# Fitting an antibody to a glutaredoxin surface

A lysine on a strand of the target, just after a pair of glycines, meets both chains of the starting antibody Fv and forms a salt bridge with one of them. The target is a glutaredoxin domain-containing protein from Pentapetalae. Every structure and outcome here is a computer prediction, with no measurement of binding behind it.

Target sequence: MCHCSYCIKESDEFCTYIVVDHQDLKMEKVTRLASEKGVVIFTKSSCCLCYAVNILFQEIGVSPVVHEIDQDPDGREMEKALMRLGCNAPVPAVFIGGKLMGSTNEIMSMHLSGSLTQLLKPYQTSLS

Starting antibody: VH: QVQLVQSGAEVKKPGASVKVSCKASGYTLFNQFINWVRQAPGQGLEWMGDINLNNDYIQYDKKFQGRVTMTRDTSISTAYMELSRLRSDDTAVYYCARSKSVSLDDQTFAVWGQGTTVTVSS VL: DIQMTQSPSFLSASVGDRVTITCRASQGIGNRLAWYQQKPEKAPKRLIYAASNLESGVPSRFSGSGSGTEFTLTISSLQPEDFATYYCQQGSPITSTFGQGTKLEIK

HC and LC mark the antibody's heavy and light chains, and unprefixed residues belong to the target. Numbering is sequential along each chain, making the lysine Lys99 and its salt-bridge partner HC Asp50. Each mutant is compared with the reference, the best design up to that point.

## CDR-H3 beside the strand

What does lengthening a side chain with HC V102L do? The mutant ranks lower, so the starting design stays the reference. HC Val102 rests against Thr31 and Leu85, whereas the leucine version cannot be placed reliably. Leucine may be too long for the space, though there are no new contacts to confirm this.

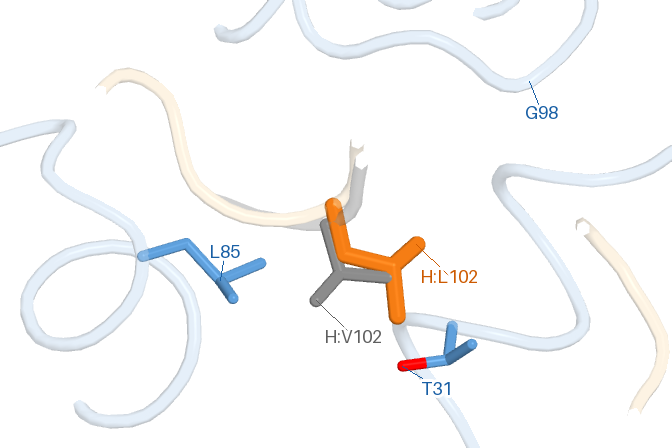
HC V102L, with the old side chain in gray, the new one in orange, and target Thr31, Leu85 and Gly98 in blue. Throughout, dashed lines are the polar contacts of just the one model drawn; some don't hold up in repeat predictions, and the text doesn't count them.

What about removing a side chain with HC S101G? This ranks higher and becomes the reference. HC Ser101 touches Lys99 and makes a backbone-to-backbone hydrogen bond with Leu100, and glycine keeps only that bond. HC Tyr57 gains a hydrogen bond to Lys99 and contact with Leu119, while HC Asn31 leaves Ser35. Glycine's small size and flexibility may let the antibody settle better around the strand.

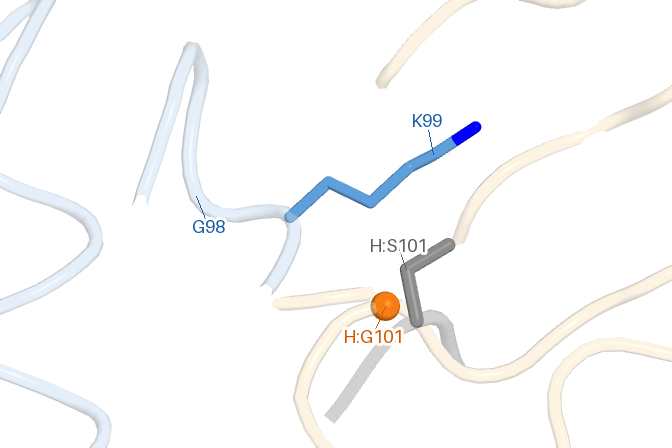
HC S101G beside target Gly98 and Lys99.

## CDR-H1 and CDR-H3

How does HC F30Y + HC D105L fare? It ranks lower, and neither swap is kept. At HC position 30, a glancing contact shifts from Arg32 to Ser35, while HC position 105 only grazes Leu85 either way. HC Phe33 gains Gly97, and HC Ser103 now touches and hydrogen-bonds to Leu85. However, HC Val102 loses Leu85 and HC Gly101 loses its bond to Leu100. That loop rearrangement may be the cost, but neither swap can be singled out.

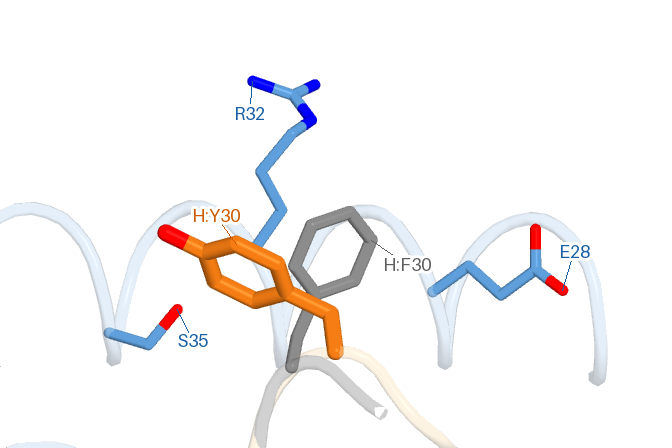
HC F30Y near target Glu28, Arg32 and Ser35.

Where does HC F33Y + HC V102P land? It ranks far lower and is dropped. In the reference, HC Phe33 lies against Gly98 and Lys99, and HC Val102 against Leu85 and Phe95. The mutant has no dependable predicted arrangement. An added hydroxyl could crowd the lysine, or proline could distort the loop.

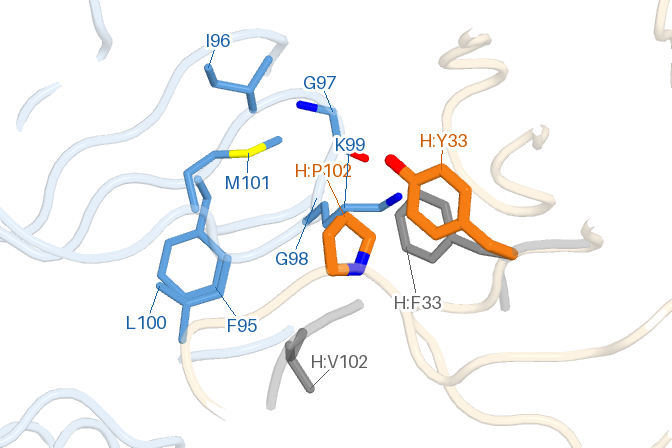
HC F33Y + HC V102P laid onto the reference's pose, with target Phe95 through Met101.

## Around the glycine turn

What happens when two amides become valines in HC N55V + HC Q107V? The pair ranks higher, and both swaps carry forward. HC Asn55 hydrogen-bonds to the Gly97 backbone in the reference, and valine instead nestles against that glycine. HC Gln107 touches Lys99 and bonds to the Leu100 backbone, whereas its replacement makes no lasting contact. The HC Asp56 backbone gains a hydrogen bond to Tyr123. A glycine turn offers a bare surface that may suit valine, although the credit belongs to the pair.

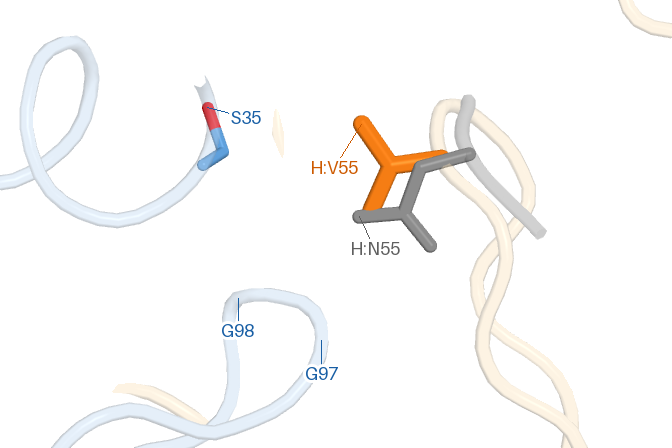
HC N55V with target Ser35, Gly97 and Gly98.

How does HC Y57F + HC G101S compare? It ranks lower, leaving the reference unchanged. Phenylalanine loses the tyrosine's hydrogen bond to Lys99, but keeps the ring contacts and adds Ile96. Serine preserves the Leu100 bond. LC Pro93 gains contact with Lys99, while HC Asn31 loses Gly98 and HC Leu104 loses Gly102. Serine is the likelier culprit, since it ranks below glycine when changed alone.

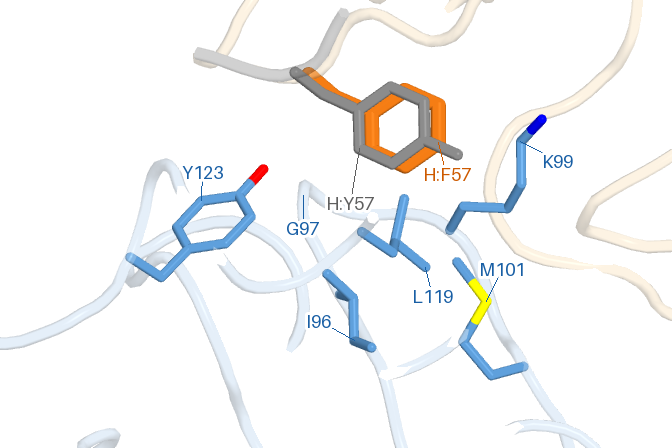
HC Y57F among target Ile96, Gly97, Lys99, Met101 and Leu119.

And the combination HC F30Y + HC Y57F? This mutant ranks higher and takes over as the reference. HC Phe30 lies against Ser35, whereas tyrosine reaches Met27 and Thr31 on the helix. HC Phe57 gives up the Lys99 hydrogen bond but still covers Gly97, Lys99, Met101 and Leu119, suggesting that the hydroxyl is dispensable. HC Asn31 gains a hydrogen bond to Ser35, and LC Pro93 closes against Lys99. Each swap also appears in a lower-ranking pair, so the accompanying changes seem to matter.

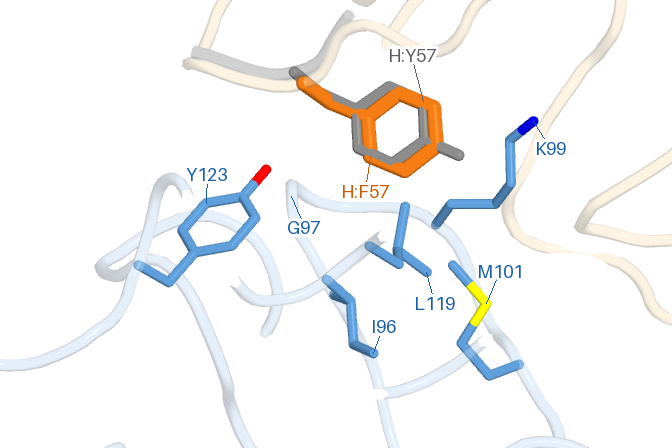
HC Y57F with target Gly97, Lys99, Met101, Leu119 and Tyr123.

What do the charges of HC N52R + HC L104D bring? The result ranks far lower and is discarded. HC Asn52 normally bonds to the Gly97 backbone. HC Leu104 shares a backbone hydrogen bond with Leu85 and fits against Gly86, Leu100 and Gly102. No trustworthy complex emerges for the mutant. Either charge may have to shed water without finding a compensating partner.

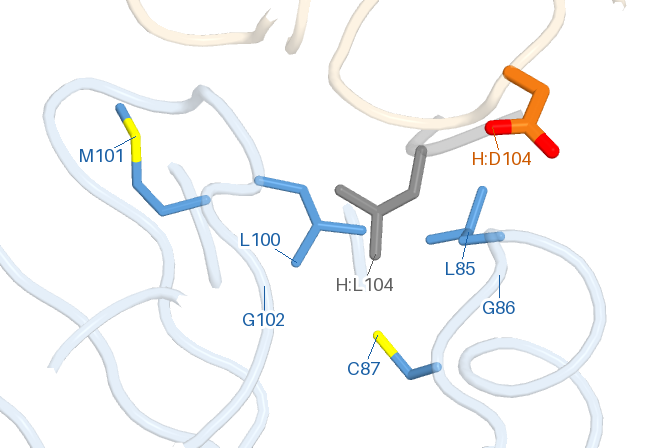
HC L104D laid onto the reference's pose, near target Leu85, Gly86, Leu100 and Gly102.

## The Leu85 patch

How does HC V102P behave alone? It ranks lower, so valine stays. Proline keeps the Leu85 contact, but HC Gly101 loses its Leu100 bond and HC Leu104 loses Gly102. Proline's ring restricts the backbone, which probably pulls these neighbours out of position.

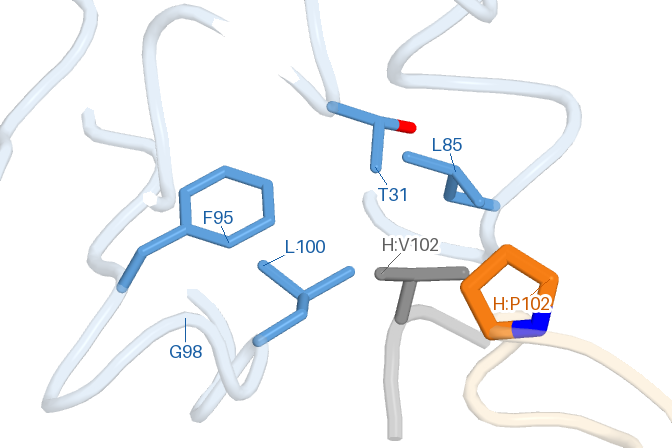
HC V102P among target Thr31, Leu85, Phe95 and Leu100.

What comes of adding bulk with HC V102I + HC V107W? The mutant ranks lower, and both valines remain. Isoleucine meets Leu85 just as valine does. Tryptophan, replacing a residue without persistent contacts, only brushes Lys99 and Leu100, and HC Leu104 again loses Gly102. The extra volume seems to disturb the loop while adding little interface.

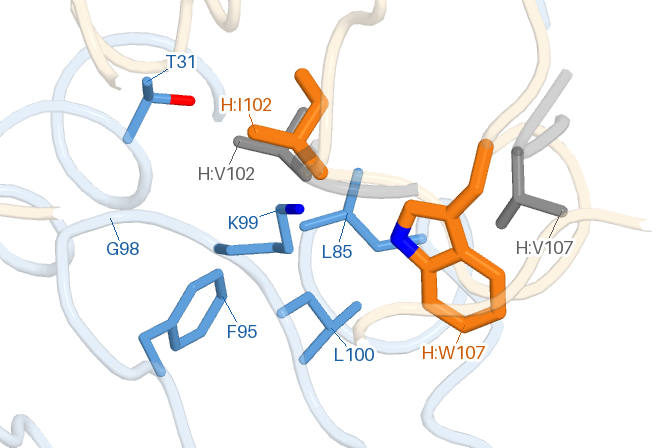
HC V102I + HC V107W with target Leu85, Phe95, Lys99 and Leu100.

## Lys99 and its neighbours

What follows from trading a ring for an amide in HC F57Q? This single swap ranks far lower and is not kept. Glutamine still touches Gly97 and bonds to the Gly98 backbone, but lacks the ring's contacts with Lys99, Met101 and Leu119. HC Asn52 and HC Val55 both lose Gly97. HC Asn31 trades its Ser35 bond for simple contact, and HC Val102 gains Thr31. A new hydrogen bond apparently cannot replace a broad nonpolar face.

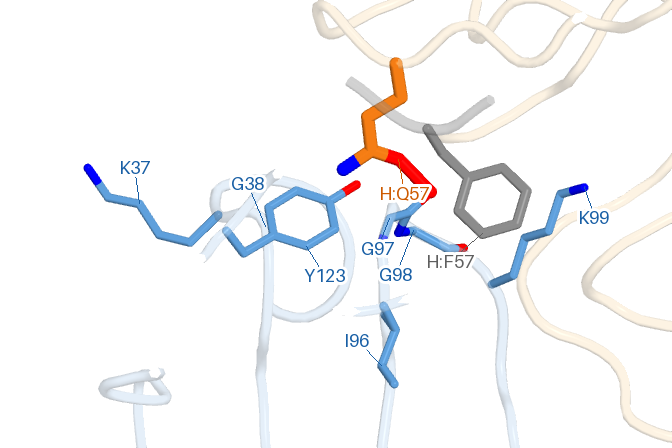
HC F57Q near target Gly97, Gly98 and Lys99.

What if both chains change, in HC F33T + LC P93M? The pair ranks far lower, and the reference stands. Threonine only skims Lys99, where HC Phe33 covers both it and Gly98. LC Pro93 bonds to Lys99 through its backbone and lies along Lys99, Leu100 and Met101, while methionine retains only Met101. HC Phe57 also loses Met101 and HC Asn31 its Ser35 bond, though HC Val102 gains Thr31. Both swaps uncover the lysine, so either could explain the drop.

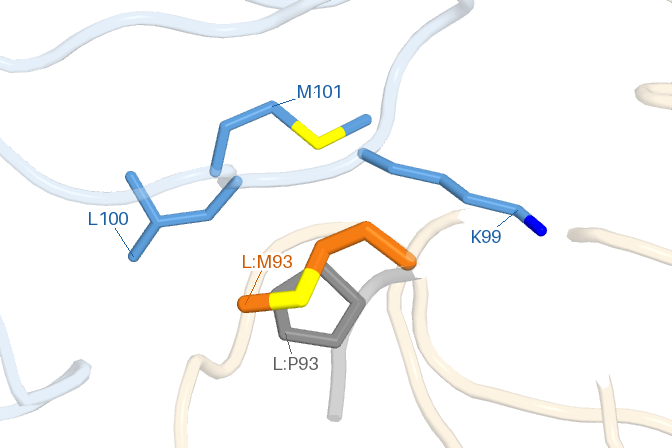
LC P93M beside target Lys99, Leu100 and Met101.

How does the similarly shaped side chain of HC N52D do? It ranks far lower, with no reliable placement on the target, so asparagine is retained. The HC Asn52 amide can donate a hydrogen bond to the Gly97 backbone. Charged aspartate cannot, and would plausibly face a carbonyl oxygen unfavorably.

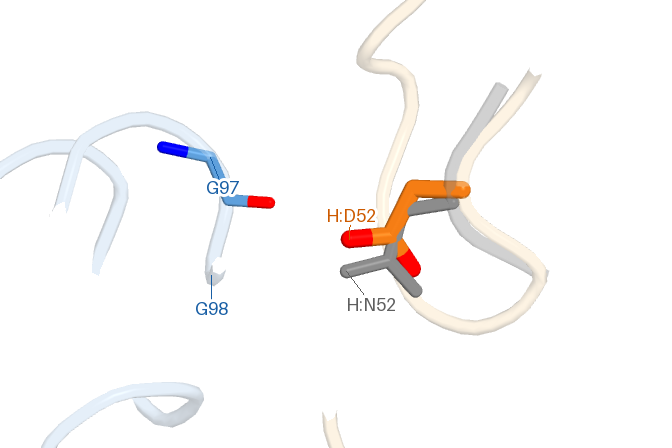
HC N52D with target Gly97 and Gly98.

Where does HC L29Y + HC G101K rank? Far lower, and neither swap is adopted. HC Leu29 only grazes Glu28 in the reference, while HC Gly101 bonds to Leu100. The mutant's arrangement is too uncertain to read. Lysine may crowd the strand and repel Lys99, although tyrosine could also disrupt CDR-H1.

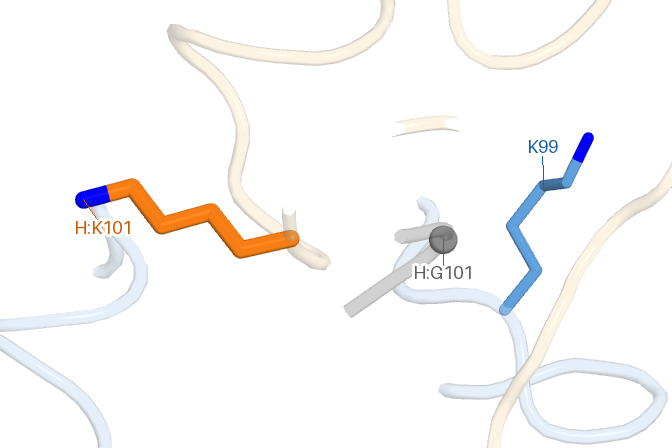
HC G101K laid onto the reference's pose, beside target Lys99.

## The whole interface

The best design carries HC F30Y + HC N55V + HC Y57F + HC S101G + HC Q107V and ranks far higher than the start, with a confidently predicted interface.

Its sequence: VH: QVQLVQSGAEVKKPGASVKVSCKASGYTLYNQFINWVRQAPGQGLEWMGDINLNVDFIQYDKKFQGRVTMTRDTSISTAYMELSRLRSDDTAVYYCARSKGVSLDDVTFAVWGQGTTVTVSS VL: DIQMTQSPSFLSASVGDRVTITCRASQGIGNRLAWYQQKPEKAPKRLIYAASNLESGVPSRFSGSGSGTEFTLTISSLQPEDFATYYCQQGSPITSTFGQGTKLEIK

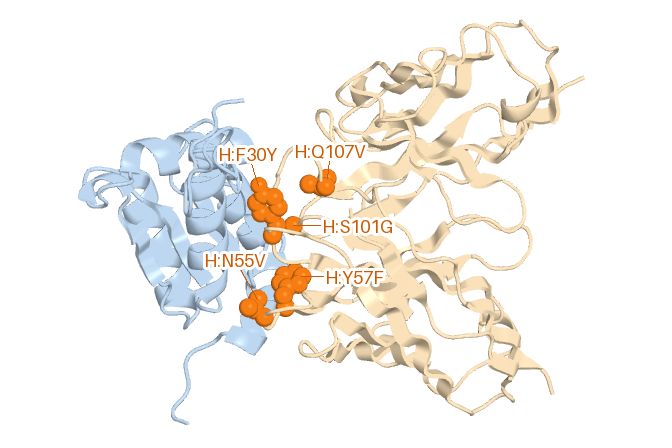
The final complex, with the target in pale blue, the antibody in pale orange, and side chains that differ from the start as orange spheres.

The predictions favor a binder that surrounds Lys99, with HC Asp50 pairing with its charge and HC Phe33, HC Phe57 and LC Pro93 lying against it. At Gly97, they favor a neutral hydrogen-bond donor, HC Asn52. Along the strand and the Leu85 patch, they favor tiny HC Gly101, compact HC Val102 and nonpolar HC Leu104. HC Tyr30 on the helix and the valines at HC positions 55 and 107 are supported only as members of pairs.

The changes to avoid, by these predictions, are a charge at HC position 52, loss of the ring at HC position 57, a side chain at HC position 101, and extra bulk or proline at HC position 102. Paired swaps also caution against uncovering Lys99 or placing a charge at HC position 104.